# Side-chain choices in a minibinder against a nucleotide pyrophosphohydrolase

A tryptophan marks one end of the site on this nucleotide pyrophosphohydrolase from Lactobacillaceae. From there, a largely helical surface runs past a tyrosine and a patch of nonpolar side chains to a cluster of acids. The structures described here are models, and every effect on binding is a prediction drawn from them rather than a measurement.

Target sequence: METKDVIADLINFRNERQWQEYHTLESLSRALGIEASEVEKIFLWKNSDDQLSEKDLNDLKFELADVLTYVYFMCEKMDLDPNKIVEEKLAINQNRHWKFDKEDK

Starting minibinder, 91 residues: NRDEERRRQREAFVNFLLPQIKYYLEENDREGLRRIFRKVVSYYLGSPDSREGRRYLRRLYKLARAYLDGGEDIDVVLEKFREVLRELLAQ

This is the structural model for those sequences.
Amino acid sequence: METKDVIADLINFRNERQWQEYHTLESLSRALGIEASEVEKIFLWKNSDDQLSEKDLNDLKFELADVLTYVYFMCEKMDLDPNKIVEEKLAINQNRHWKFDKEDK
Amino acid sequence: NRDEERRRQREAFVNFLLPQIKYYLEENDREGLRRIFRKVVSYYLGSPDSREGRRYLRRLYKLARAYLDGGEDIDVVLEKFREVLRELLAQ
């Protein structure tokens, strides 16, 4: 299943419930923050990944899905391809290292 | 002006949350309600299991049961949810 097909399914889910008007970038960003906080909290009382139970891993899986969901809603609202923006930023980061290394002479 | 903007942002997020709560109430989805209540309380208070977090959860659960078990009107319950959420999001 391609990323674009997942986003289409999410949009259909939203539209079926008539939630479009509530999905402002501002509110979606708040929802994203809440889900990112949930990801971090899975590790609150853990000292290593080996201490994660099967339940913890399942919870982590679905919190990551929630994070991606809100990222995808925001990207769709901005007419952005989430994979393309990651590749674009990666290219920018790689080019920055090259400029620093050249000045070392 | 910053205070007015923050109040408007909180109200917008209350309006984002309420349709989801309404949906879970109408579908009798108690687990969906539990999850959304705990996530929001946890985010604004740091923990759903703190003394203050449990107080908010009890208020939210009581409102949900007033509809689910007590037959209270959905519009009345949603306005009560709005009031509790406004208070919580101001934390």
């Amino acid at each position: 299943m391609e990323t674009k097909d997942v986003i289409a399914d999410l949009i259909n889910f939203r539209n079926e419930r008539q939630w479009q008007e509530y999905h402002t970038l501002e509110s979606l960003s708040r929802a994203l923050g809440i889900e990112a906080s949930e990801v971090e909290k899975i590790f609150l009382w853990k000292n290593s990944d080996d201490q994660l139970s099967e339940k913890d891993l399942n919870d982590l899986k679905f919190e990551l899905a929630d994070v991606l969901t809100y990222v995808y809603f925001m990207c769709e609202k901005m007419d952005l391809d989430p994979n393309k923006i990651v590749e674009e930023k990666l290219a920018i980061n790689q080019n920055r290292h090259w400029k620093f290394d050249k000045e070392d002479k | 002006n910053r205070d007015e903007e923050r109040r408007r942002q909180r109200e917008a997020f209350v309006n984002f949350l309420l349709p989801q709560i309404k949906y879970y109430l109408e579908e009798n989805d108690r687990e969906g309600l539990r999850r959304i209540f705990r996530k929001v309380v946890s985010y604004y208070l740091g923990s759903p299991d703190s003394r203050e977090g449990r107080r908010y959860l009890r208020r939210l659960y009581k409102l949900a049961r007033a509809y689910l078990d007590g037959g209270e009107d959905i519009d009345v319950v949603l306005e009560k949810f709005r009031e509790v959420l406004r208070e919580l999001l101001a934390q």

The binder's first helix lies along the target from Arg17 and Trp19 to Ile34, while its second faces Gly33 to Lys41 and reaches Glu63 and Asp66. Each step makes one or two replacements, always in the binder, and is compared with the best design so far.

## The charged ends of the site

The first step is Lys39→Asp. This second-helix lysine lies against the target's Glu35 and Glu38 and forms salt bridges with Glu35, Glu63 and Asp66. The modelled interaction gets weaker, and lysine stays. Although binder Phe16 gains contact with target Leu28, the aspartate sits close to Glu35, Glu38 and Glu63, probably exchanging attraction for repulsion.

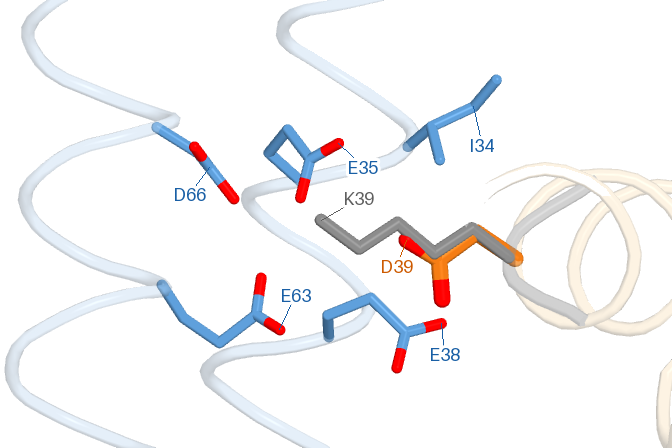
Lys39→Asp, with the old side chain gray, the new one orange, and the target's Ile34, Glu35, Glu38, Glu63 and Asp66 blue. These views use one predicted model apiece and draw its polar contacts as dashes; only those that persist from model to model count as bonds in the text.

Next comes Tyr23→Asp + Leu63→Pro. The tyrosine rests on target Arg17 and Trp19 and hydrogen-bonds to the arginine; the third-helix leucine has no stable contact with the target. This variant is predicted to bind better and becomes the best design so far. Asp23 still touches Trp19 and now forms a salt bridge with Arg17, while Pro63 makes no lasting contact. The charge pair is the likelier cause, though neither replacement is tested alone.

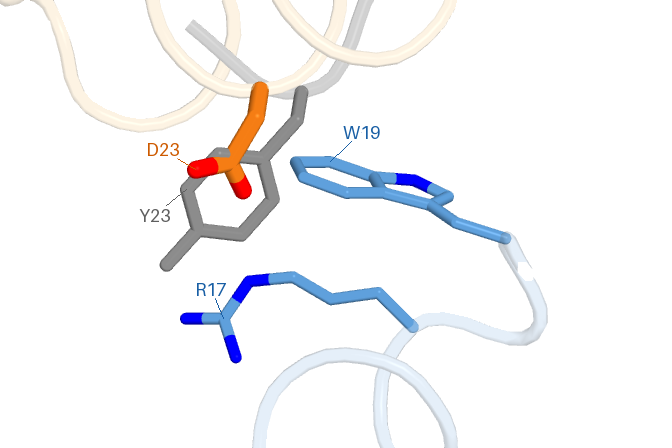
Tyr23→Asp beside the target's Arg17 and Trp19.

## The first helix along Tyr22 and Ser27

Ala12→Glu changes a residue that only grazes target Ser27. Computed binding stays about level, and the replacement is not kept. The glutamate lies near the like charge of target Glu26, apparently at little cost, perhaps because a side chain at the rim can turn toward solvent.

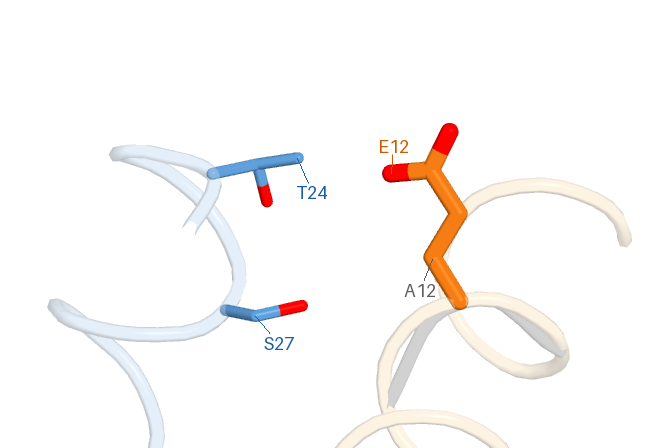
Ala12→Glu near the target's Thr24 and Ser27.

In Asn15→Phe, the original side chain leans on target Tyr22. The variant comes out behind in the prediction and is dropped. Phenylalanine meets the same tyrosine, so the contacts do not explain the loss.

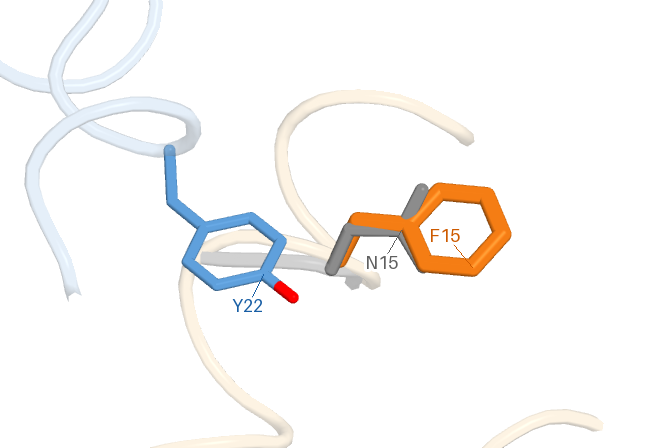
Asn15→Phe against the target's Tyr22.

Asn15→Gly + Phe16→Ile alters that asparagine together with its neighbour, whose ring nestles among target Tyr22, His23, Ser27, Leu28, Ala31 and Tyr70. Computed binding goes down sharply, and both originals remain. The variant cannot be placed reliably on the target. Glycine tends to loosen a helix, and isoleucine may fill the ring's space poorly; either could contribute.

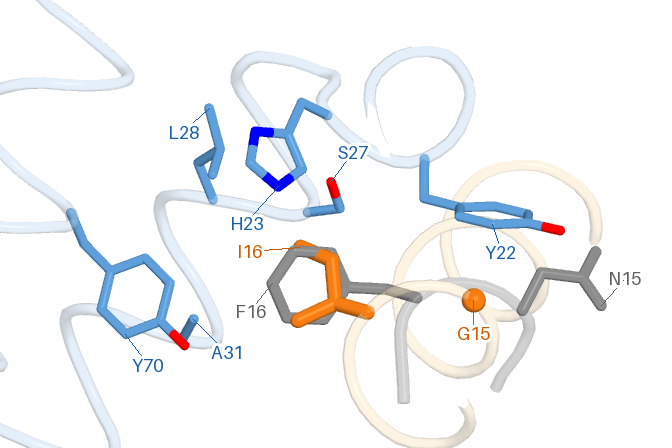
Phe16→Ile and Asn15→Gly with the target's Tyr22, His23, Ser27, Leu28, Ala31 and Tyr70.

## The two helices around Arg30 and Ile34

Gln9→Tyr + Lys39→Tyr involves both contacting helices. The glutamine touches target Glu26 and hydrogen-bonds to Arg30, while the lysine serves the acidic cluster. The pair is predicted to bind far worse and is discarded. Again the model settles on no trustworthy arrangement. Losing the positive charge is a plausible cause, but the tyrosine at position 9 may share responsibility.

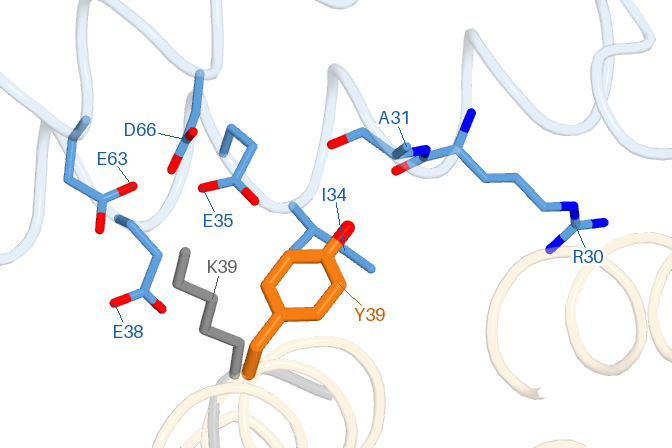
Lys39→Tyr, laid onto the earlier design's pose, with target residues including Glu35, Glu38, Glu63 and Asp66.

With Tyr43→Arg + Ala64→Val, the outgoing tyrosine covers target Gly33, Ile34 and Ser37, and the third-helix alanine has no persistent partner on the target. The modelled interaction gets stronger, so both replacements are carried forward. Arg43 keeps the packing on Gly33 and Ile34 and adds a hydrogen bond to Ser37, and binder Lys39 now touches Ile34 too. Arginine's hydrocarbon stem and polar tip seem suited to this mixed surface, although Val64, still without steady target contact, could help indirectly.

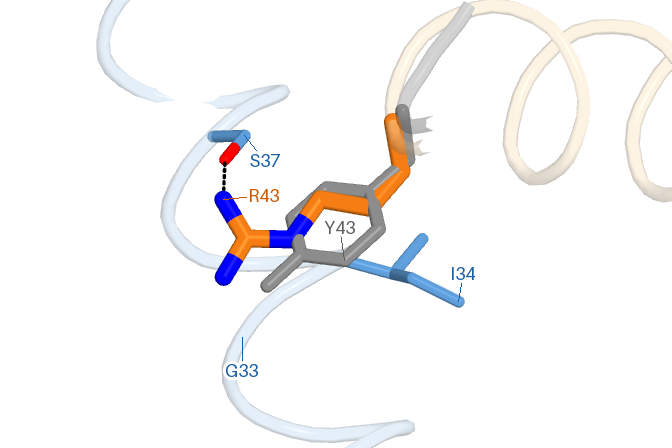
Tyr43→Arg over the target's Gly33, Ile34 and Ser37.

Phe13→Leu + Arg43→Tyr exchanges that arginine, with its bond to Ser37, and a ring spanning target Ser27, Arg30, Ala31 and Ile34. The variant falls far behind in the prediction and is set aside. Leu13 reaches only Arg30, Tyr43 resumes its old packing without the hydrogen bond, and binder Lys39 leaves Ile34. The reversion may explain part of the drop, and the leucine's poorer coverage the rest.

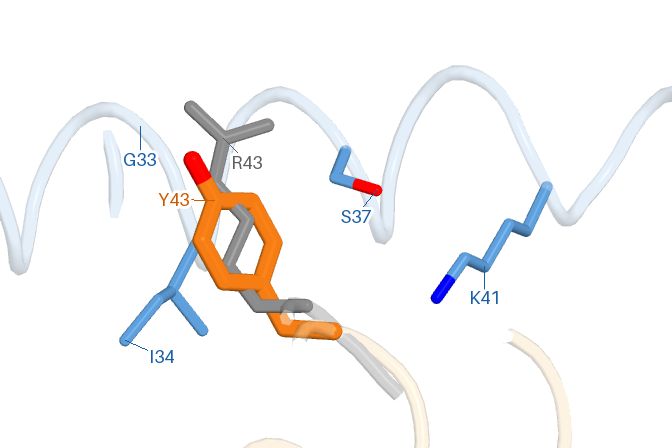
Arg43→Tyr with the target's Gly33, Ile34, Ser37 and Lys41.

## The surface around Trp19 and Tyr22

Pro19→Leu + Gln20→Trp enlarges two neighbours: the proline touches target Trp19 and Tyr22, and the glutamine touches Trp19. Computed binding goes down, and neither change is adopted. The new residues keep those partners, and Trp20 also reaches the target's Phe13. However, binder Phe16 loses Tyr22, and binder Tyr44 loses a hydrogen bond to target Arg30, suggesting that the added bulk shifts the fit.

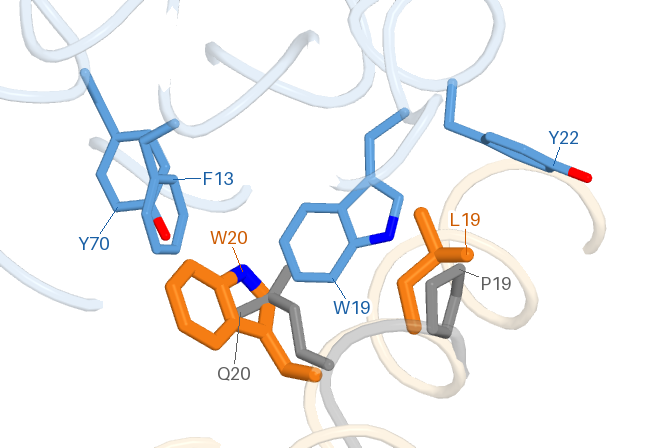
Gln20→Trp and Pro19→Leu among the target's Phe13, Trp19, Tyr22 and Tyr70.

The following step, Phe16→Leu + Asp23→Phe, replaces the ring seated between target Tyr22 and Ala31 and the acid paired with Arg17. The modelled interaction gets much weaker, leaving the best design so far unchanged. Leu16 retains target His23, Ser27 and Leu28 but misses Tyr22 and Ala31, while Phe23 merely brushes Arg17 and Trp19. A new hydrogen bond from binder Gln20 to target Tyr70 seemingly cannot offset the lost packing and salt bridge.

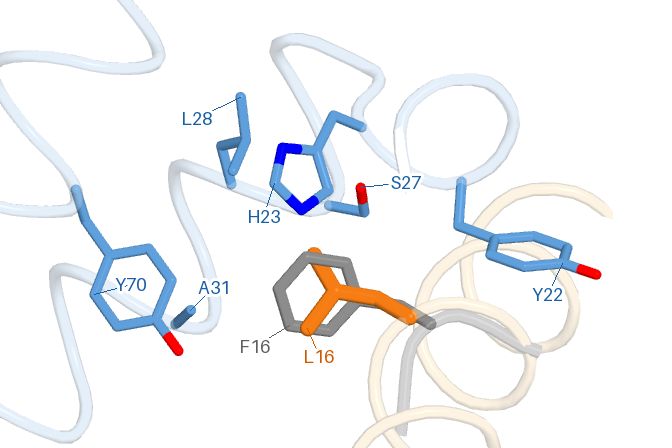
Phe16→Leu with the target's Tyr22, His23, Ser27, Leu28, Ala31 and Tyr70.

Arg10→Lys + Phe16→Met changes the same well-packed ring along with an arginine that scarcely meets target Arg30. This design is predicted to bind much worse and is not retained. Lys10 is just as peripheral. Met16 touches target His23, Ser27, Leu28 and Tyr70 but, like leucine, misses Tyr22 and Ala31, and binder Asp23 slips off Trp19. The repeated pattern suggests that this space favors a broad, flat ring, though position 16 never changes alone.

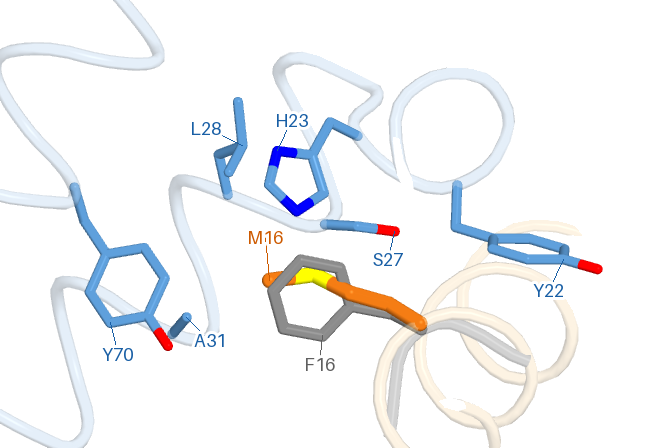
Phe16→Met with the target's Tyr22, His23, Ser27, Leu28, Ala31 and Tyr70.

## The margins at Lys41 and Tyr22

Ser42→Glu replaces a second-helix serine that hydrogen-bonds to target Lys41. The variant comes out behind in the prediction, so serine stays. The glutamate does form a salt bridge with Lys41, but it also approaches target Glu38, and binder Lys39 loses its bridge to Glu63. The acidic surroundings probably cost more than the new charge pair returns.

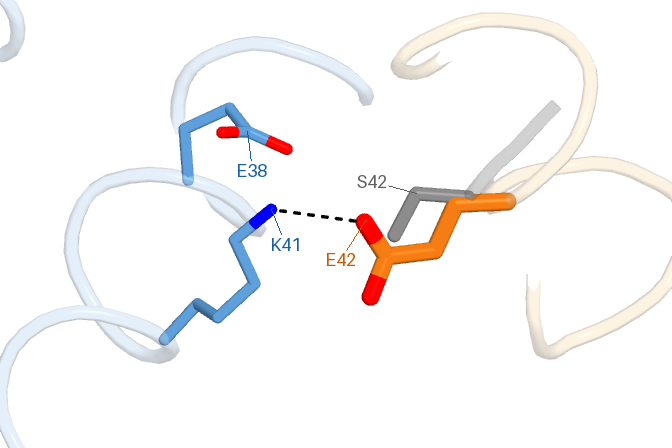
Ser42→Glu beside the target's Glu38 and Lys41.

Ala12→Met + Ser42→Gly swaps the alanine skimming target Ser27 and the serine bonded to Lys41. Computed binding goes down, and the pair is abandoned. Met12 finds target Tyr22 and Thr24, but Gly42 hardly reaches Lys41 and binder Asp23 loses Trp19. The missing hydrogen bond and a more flexible helix may outweigh the extra packing.

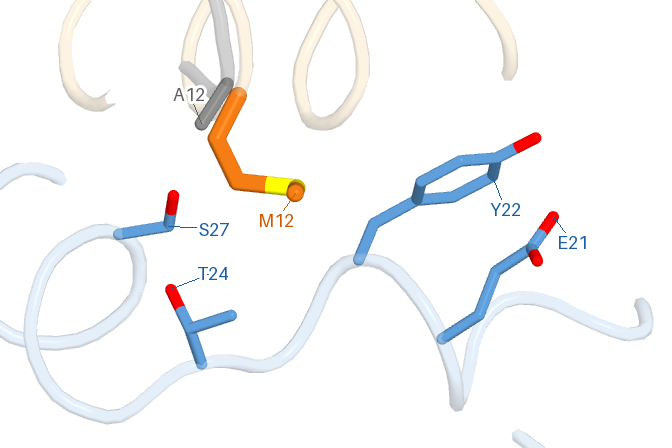
Ala12→Met near the target's Glu21, Tyr22, Thr24 and Ser27.

Pro19→Ala concerns the first-helix proline resting on target Trp19 and Tyr22. The variant is predicted to bind better and takes over as the best design so far. Alanine has the same partners, and binder Tyr44 loses its hydrogen bond to target Arg30, so the contacts offer no explanation. Possibly alanine makes a more regular helix by restoring the backbone hydrogen bond that proline cannot donate, while adding none of the bulk tried earlier.

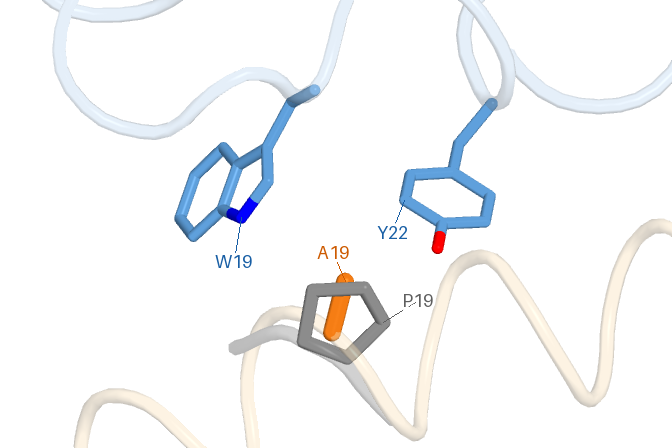
Pro19→Ala against the target's Trp19 and Tyr22.

## The acidic cluster and the neighbouring helical face

In Gln20→Met + Lys39→Leu, the glutamine lies on target Trp19, and the lysine combines packing on Ile34, Glu35 and Glu38 with its salt bridges. The modelled interaction gets far weaker, and both originals stay. Met20 still meets Trp19 and Leu39 touches Ile34 and Glu38, but binder Arg43 loses its bond to Ser37. Binder Arg35 takes over the bridges to target Glu35, Glu63 and Asp66, which suggests that a nearby positive charge is a poor substitute for one at position 39.

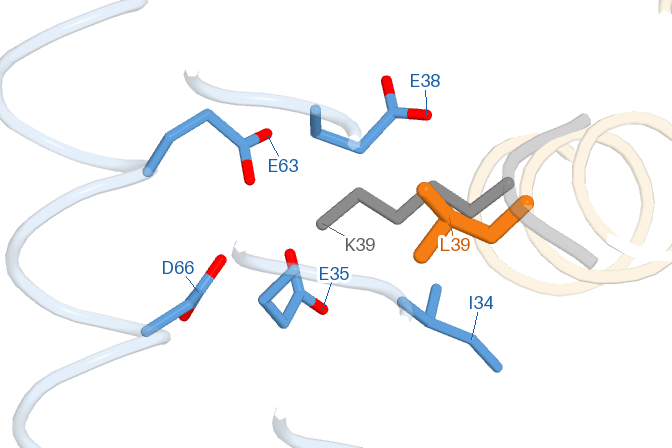
Lys39→Leu among the target's Ile34, Glu35, Glu38, Glu63 and Asp66.

Gln9→Met + Ser42→Pro changes the residues that touch target Glu26 and hydrogen-bond to Lys41, respectively. The variant lands far behind in the prediction and is not pursued. Met9 keeps Glu26, whereas Pro42 has little contact with Lys41. Binder Arg43 and Tyr44 gain hydrogen bonds to the target's Gly33 backbone and Arg30, yet binder Ala19 leaves Trp19 and Lys39 leaves Ile34. Proline may distort the second helix and reposition the binder, though the methionine's share is unknown.

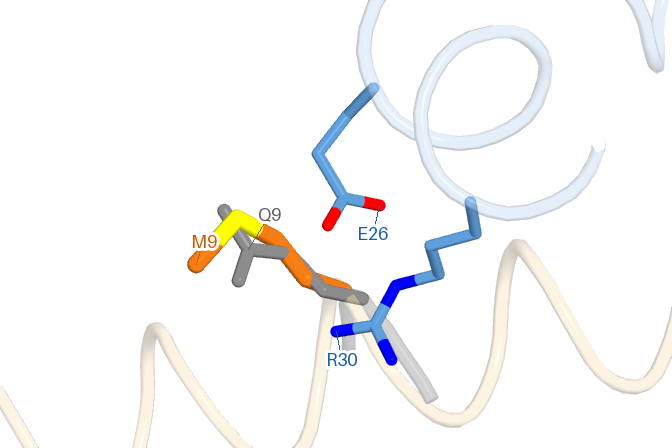
Gln9→Met beside the target's Glu26 and Arg30.

Phe13→Trp + Lys39→Asn replaces the ring across target Ser27, Arg30, Ala31 and Ile34 and the lysine among the acids. Computed binding goes down steeply, and the variant is discarded. No dependable model of the complex emerges. Tryptophan could be too large, and asparagine lacks lysine's reach and charge, but their effects cannot be separated.

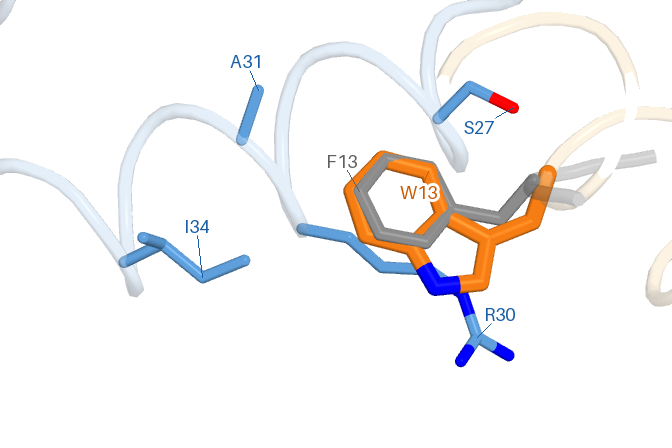
Phe13→Trp with the target's Ser27, Arg30, Ala31 and Ile34.

Phe13→Asp + Arg43→His alters the same ring and the arginine that lies on target Gly33 and Ile34 and bonds to Ser37. The pair is predicted to bind far worse and is not kept. Asp13 hydrogen-bonds to Ser27 and forms a salt bridge with Arg30, and binder Gln9 also bonds to Ser27. But position 13 no longer covers Ala31 or Ile34, His43 touches only Ile34, and binder Phe16 loses target Tyr70. The new polar contacts apparently cannot repay these losses.

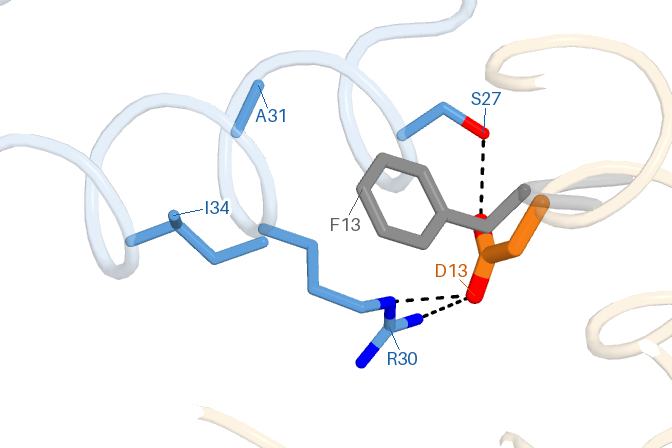
Phe13→Asp with the target's Ser27, Arg30, Ala31 and Ile34.

## What the target asks of a binder

The best design overall carries Pro19→Ala + Tyr23→Asp + Tyr43→Arg + Leu63→Pro + Ala64→Val. It is predicted to bind far better than the start, and its interface is modelled with confidence.

Final sequence: NRDEERRRQREAFVNFLLAQIKDYLEENDREGLRRIFRKVVSRYLGSPDSREGRRYLRRLYKPVRAYLDGGEDIDVVLEKFREVLRELLAQ

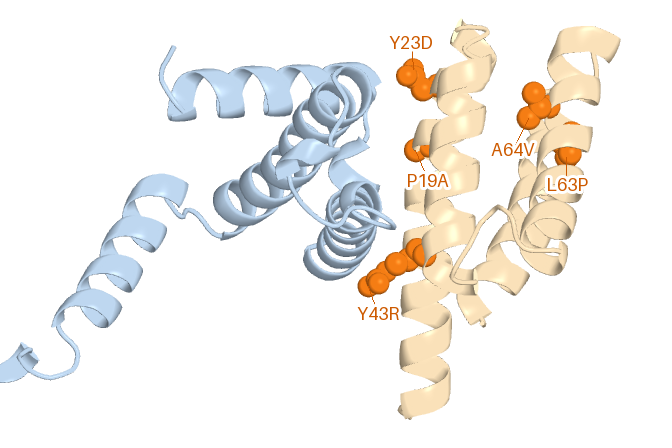
The whole final complex, with the target pale blue, the binder pale orange and side chains that differ from the start as orange spheres.

The predictions favor an aromatic centre with matched charges on either side. Binder Phe13 covers the target from Ser27 to Ile34, and Phe16 fills the space around Tyr22, Leu28 and Ala31. Lys39 supplies a long, positive side chain for target Glu35, Glu63 and Asp66, while Asp23 answers Arg17 at the other end. Arg43 offers both packing on target Ile34 and a hydrogen bond to Ser37. The evidence for positions 13, 16, 23 and 43 comes from paired replacements and is correspondingly less certain.

At the margins, the models prefer modest side chains: alanine at binder position 19 against the target's tryptophan, asparagine at 15 beside Tyr22, and serine at 42 facing Lys41. They argue against added bulk near target Trp19 and Tyr22, acids near Glu38, proline at binder positions 19 or 42, and giving up either central phenylalanine or the charge of Lys39.